# A nanobody against a Caulobacter MutT/nudix family protein

The starting design was a 116-residue nanobody (VHH) that sat with all three CDR loops against strands, loops and a helix end of its target, a MutT/nudix family protein from Caulobacter.

Target sequence: MTEEAQRPRVGCGAAILDAQGRLLLVKRVKAPEADHWGVPGGKLDWGEAARTCAEREIHEELGVRITAGRVLAVTDMVADDYHWVAITYAVESFEGEPLIQEAHALHEWGWFALDALPSPLTAATRDAVAALGAMLPLP

Starting nanobody: QLQLVESGGGLVQAGGSMRLSCAASGTFSFFIMGWHRQAPGKQRELVAKIFSSLTDYDDSVKGRFTISRDNTKNTVYLQMNSLKVEDTAVYYCAAYSIARPDQEYWGQGTQVTVSS

Predicted structure:
């Protein structure tokens, strides 16, 4: 690998909740973290804002249109053979019913209660769920 | 704009029970919903919070109060059991956006009076 080929990648995703407060998760096909359940999202393109990336990727993958809010978590995913930074947004609203539109990237999807999440989870999803839980402590 | 309206307050004997309701004008799935109270001459304090399936309580009410929600009615409840005179306060419903930290909404309050 040349030094240019070893550059961090940025992933952008969102924690989408339904009216019952269940989290939308997708089961991944591609590395890193194949066969893990994670928040939907994808790779940041050159010249693209991270918020726009999360909104675009989720629409492409599932046909869902979100309005992204604040950042919930920034997750470092570092190993010998990859380096990703994942940005996970909170969601103000969403429209549409999830339908897999990129079967080469996603095995399946589901709505999961925050106290009954599937396993294994992506690192970004563990951090996002921890951030949601941390919003509850009394001041 | 989310509007919150509390109801269910009133006079109750110590040891009794009461249920407060907070009706929201729309879906609150993206909000942390909370109950606060303010006793005469005291600062307003958070009593209970709910978000999704997650709840939290002030130590002074644990085991006696239960927060719950009905998403089909856009309503949050506070079930108050084993009431004490020190629970006497105006109780407020509040909503805090998880996505927009500058968005919080408050109800008008409902009076709870616990007599000995």

Numbering runs sequentially along each chain and follows no antibody scheme. In CDR1, F30 lay against target L17 and the stretch from V91 to F94. In CDR2, F51 met target L17, L114 and L132, while K49 reached the target's tail at L136 and L138. CDR3, from I98 to P101, ran past target R70 and E92.

All structures and outcomes here are model predictions, and experiments might show otherwise.

## 1. A99D

With A99D in CDR3, the variant ranked far lower than the starting design. The alanine had shared a backbone hydrogen bond with target R70 and fitted against target A90, V91 and E92. Aspartate left no reliable model of the complex, probably because this close fit had no room for a larger, charged group.

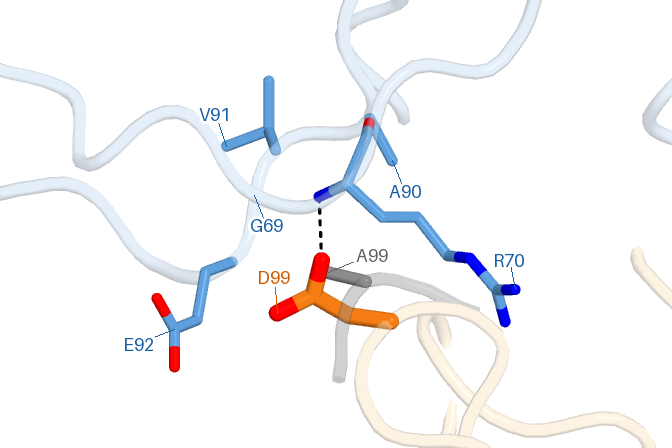
A99D is shown near target R70, A90, V91 and E92, with the old side chain gray, the new one orange and target residues blue. Only one of the repeated predictions is pictured each time, with dashes for its possible hydrogen bonds; some don't hold up in repeat predictions, and the text doesn't count them.

## 2. F30K

The CDR1 substitution F30K left the ranking essentially unchanged and was not kept. The ring's contacts with target L17 and V91 to F94 gave way to a hydrogen bond with the backbone of target E92, and binder S53 came to touch target D115. These gains may have offset the lost packing.

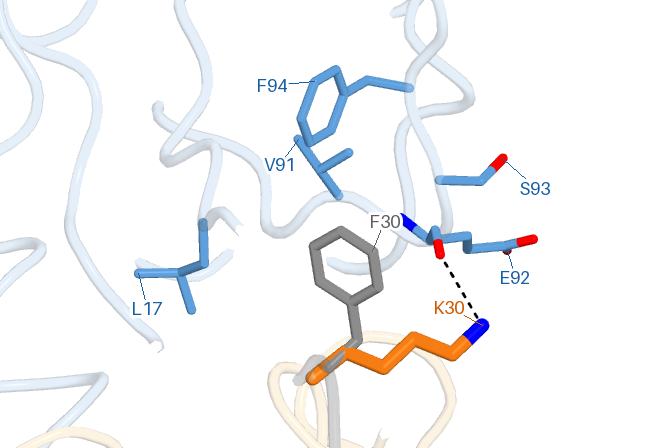
F30K is shown with target L17 and V91 to F94.

## 3. R100P

R100P, in CDR3, was expected to make a much weaker binder. Arginine had rested against target E92 and formed a salt bridge with it, whereas the proline variant could not be placed with confidence. Proline removes the charge and restricts the backbone, so it may also have disturbed the neighboring binder A99.

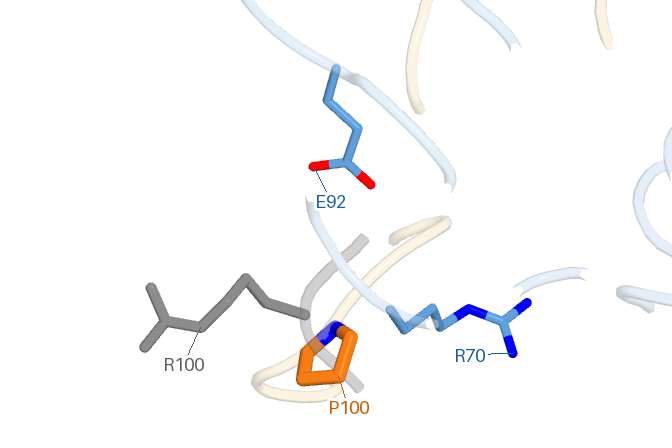
R100P appears beside target R70 and E92.

## 4. F51I

The variant carrying F51I in CDR2 ranked higher and became the best design so far. Isoleucine kept the contact with target L132 but gave up L17 and L114. Nearby, binder S53 gained a hydrogen bond to the backbone of target L114, and binder L54 met target D115. A more compact hydrophobic residue plausibly let the loop settle closer.

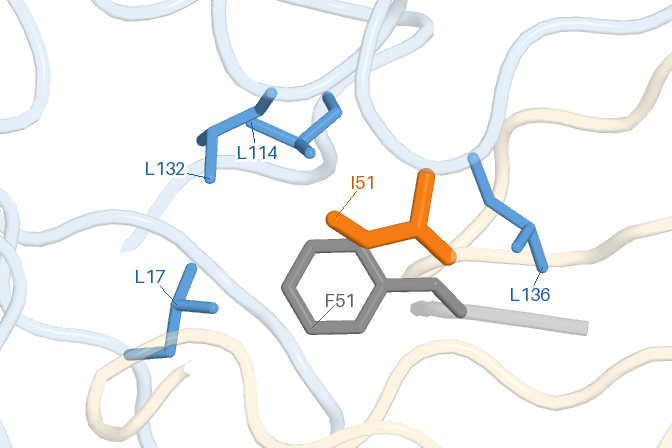
F51I is drawn among target L17, L114, L132 and L136.

## 5. S53Y

Adding S53Y in CDR2 lowered the ranking. Serine had hydrogen-bonded to the backbone of target L114 and D115 and to the D115 side chain. Tyrosine bonded to the backbone of target Q20 instead, suggesting that its hydroxyl lay too far out to maintain that close network.

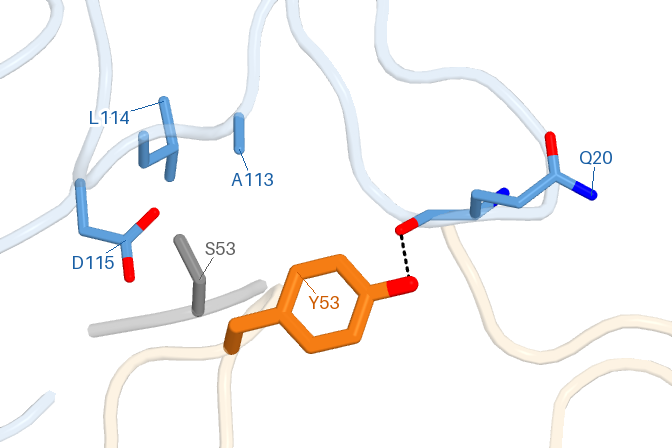
S53Y is shown with target Q20, A113, L114 and D115.

## 6. F30N

F30N, in CDR1, was expected to give a stronger binder and was carried forward with F51I. By this stage the phenylalanine touched only target L17, and asparagine exchanged that contact for a hydrogen bond to the backbone of target E92. Lysine had made such a bond without benefit. Either the shorter side chain suited the site better, or there was less packing to lose after F51I.

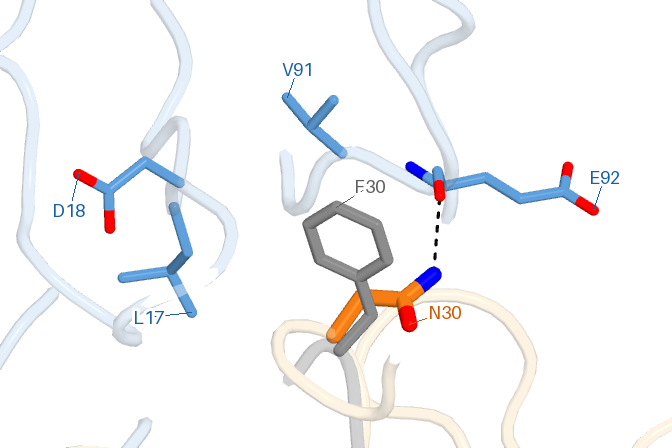
F30N appears with target L17, D18, V91 and E92.

## 7. S53K

The CDR2 variant S53K ranked lower than the best design so far. Lysine still touched target D115 but lost serine's hydrogen bonds to it and to target L114, and no salt bridge appeared. As with tyrosine, the likely problem was a long side chain where a short polar one fitted.

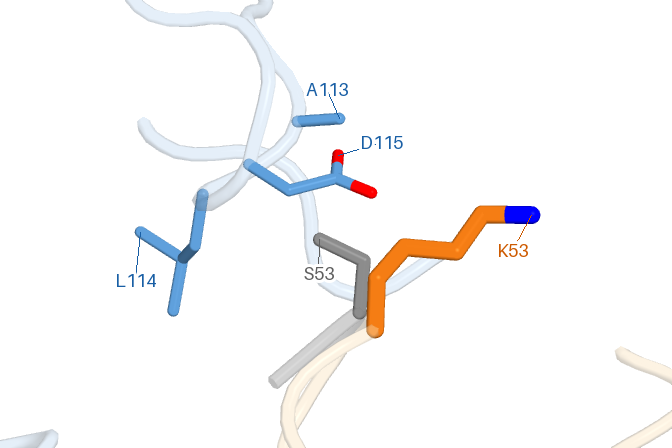
S53K is drawn beside target A113, L114 and D115.

## 8. I51N

A much weaker binder was predicted for I51N in CDR2. Asparagine replaced the packing against target L132 with a hydrogen bond to its backbone. Binder Y96 gained contact with target L138, but binder L46 lost target L136, and binder K49 lost its bonds to the backbone of target G133 and L136. A polar group among leucines appeared to loosen the hold on the target's tail.

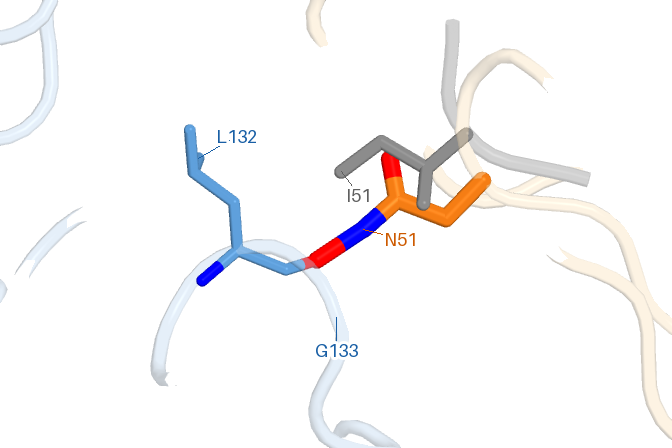
I51N is shown with target L132 and G133.

## 9. I98E

I98E, in CDR3, ranked far lower. Isoleucine had lain against target M135, and with glutamate no dependable binding arrangement emerged. The cost of stripping water from a carboxylate in hydrophobic surroundings was a likely cause.

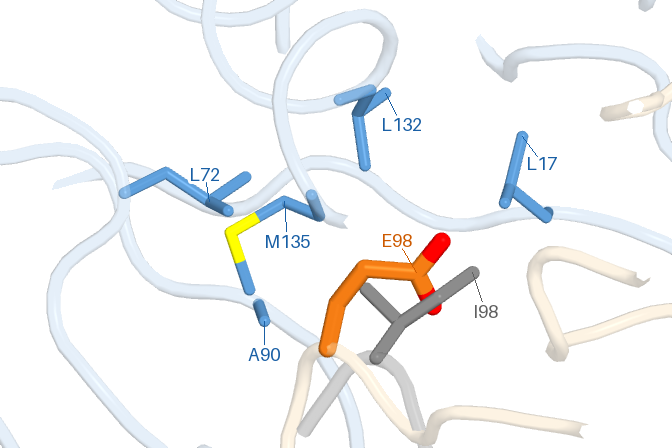
I98E appears among target L17, L72, A90, L132 and M135.

## 10. A99R

The CDR3 variant A99R was expected to be a far weaker binder. Alanine had paired with the backbone of target R70 and nestled against target A90 to E92, but the arginine variant had no trustworthy placement. Since both charges fared badly here, bulk or the burial of any charge probably mattered more than its sign.

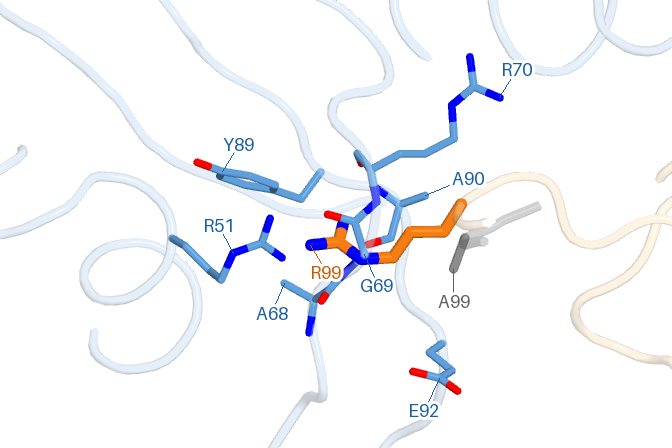
A99R is laid onto the earlier design's pose, near target R51, R70, A90 and E92.

## 11. Y96V

With Y96V in CDR3, the design ranked lower. Tyrosine had reached target L136, while valine made no lasting contact. Binder I51 and D56 came against L136 as binder I32 and L46 lost it, and binder K49 lost its bond to the backbone of target G133. The large ring may have helped to position the tail.

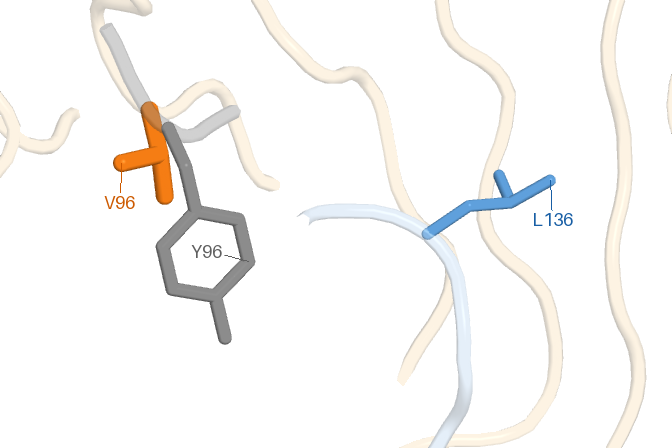
Y96V is drawn with target L136.

## 12. S29D+Y96H+R100Q

Combining S29D in CDR1 with Y96H and R100Q in CDR3 gave a variant that ranked far lower. D29 touched target D18 and A19 but lacked serine's hydrogen bond to the D18 backbone. H96 lost target L136, and contacts around the tail shifted as they had with valine. Q100 held target E92 through a hydrogen bond in place of the salt bridge. Each could have contributed, and their shares could not be separated.

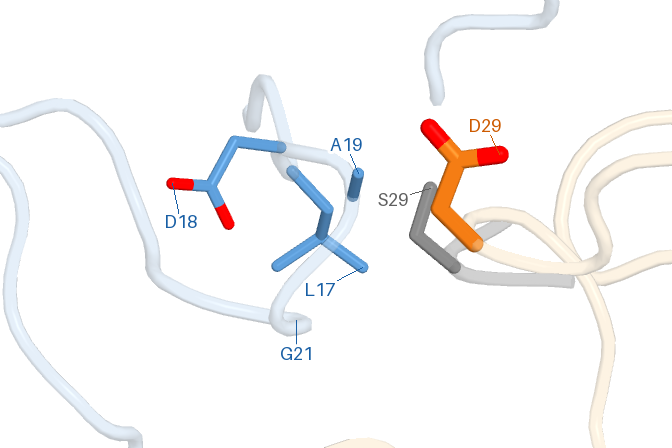
S29D is shown near target L17, D18, A19 and G21.

## 13. L54I+Y57W+R100Y

L54I+Y57W+R100Y, spanning CDR2 and CDR3, was expected to bind more weakly. I54 kept leucine's contacts with target L114 and D115, and W57, like the tyrosine before it, only grazed target L138. Y100 touched target G69 and E92 and hydrogen-bonded to E92, but the salt bridge was gone, and binder A99 lost target A90. The contacts pointed to position 100, although R100Y was never tested alone.

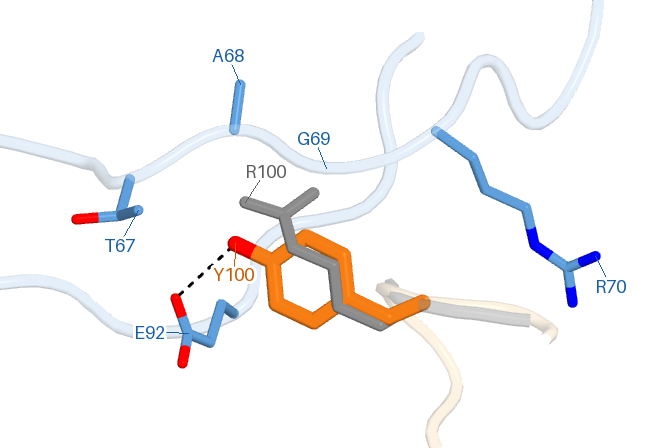
R100Y appears with target T67 to R70 and E92.

## 14. I51M

I51M, in CDR2, ranked lower. Methionine touched target L132 as isoleucine had, yet binder L46 lost target L136, and binder K49 and S53 lost their bonds to the backbone of target G133 and L114, respectively. Together with phenylalanine and asparagine, this suggested that the site suited a side chain both hydrophobic and compact.

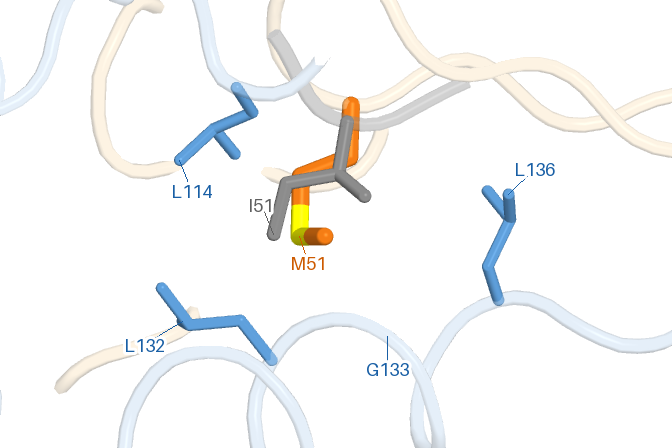
I51M is drawn among target L114, L132, G133 and L136.

## 15. S29G+I32V+I98V

S29G and I32V in CDR1, together with I98V in CDR3, ranked higher and were kept. G29 replaced serine's bond to the backbone of target D18 with a main-chain hydrogen bond to target A19. V32 retained target M135 and L136. V98 kept M135, adding contact with target L132 and a hydrogen bond from its own backbone to target R70.

Elsewhere, binder T27 met target A19, binder N30 met target L17, and binder S52 bonded to the backbone of target L114. Smaller side chains may have allowed a closer fit, but no single substitution could be credited.

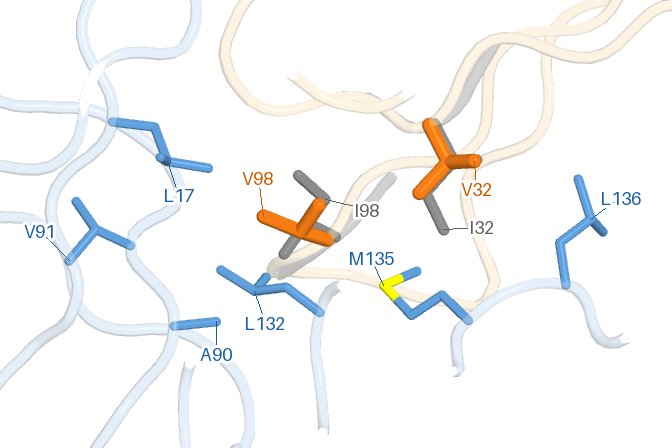
I98V and I32V are shown with target L17, A90, V91, L132, M135 and L136.

## The final design

The best design overall carried S29G+F30N+I32V+F51I+I98V. It ranked far higher than the start, and its interface was predicted with confidence.

Final nanobody: QLQLVESGGGLVQAGGSMRLSCAASGTFGNFVMGWHRQAPGKQRELVAKIISSLTDYDDSVKGRFTISRDNTKNTVYLQMNSLKVEDTAVYYCAAYSVARPDQEYWGQGTQVTVSS

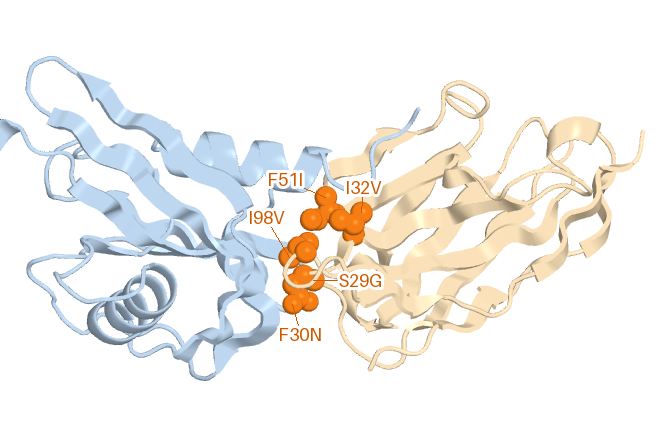
The whole final complex is shown with the target pale blue, the binder pale orange and side chains that differ from the start as orange spheres.

## What the target wants from a binder

In CDR3, the predictions favored a hydrophobic residue at 98 against target M135, a small alanine at 99 paired with the backbone of target R70, and arginine at 100 opposite target E92. Glutamate at 98, either charge at 99 and proline at 100 were among the costliest choices.

In CDR2, they favored isoleucine at 51 over bulkier, longer or polar alternatives. Its value may have lain in seating its neighbors, since it was not among the final design's direct contacts. At 53 they preferred serine, bonded to target L114 and D115, to longer side chains.

Around the target's tail, the favored arrangement had binder V32, L46 and Y96 against target L136, with binder K49 bonding to the nearby backbone. Both variants that replaced Y96 ranked lower. Position 30 did well with asparagine bonded to the backbone of target E92, and smaller residues at 29, 32 and 98 were favored as a set. Overall, the predictions favored compact hydrophobic side chains against the target's leucines and methionine and short polar ones against its exposed backbone, with no added bulk or charge where the fit was already close.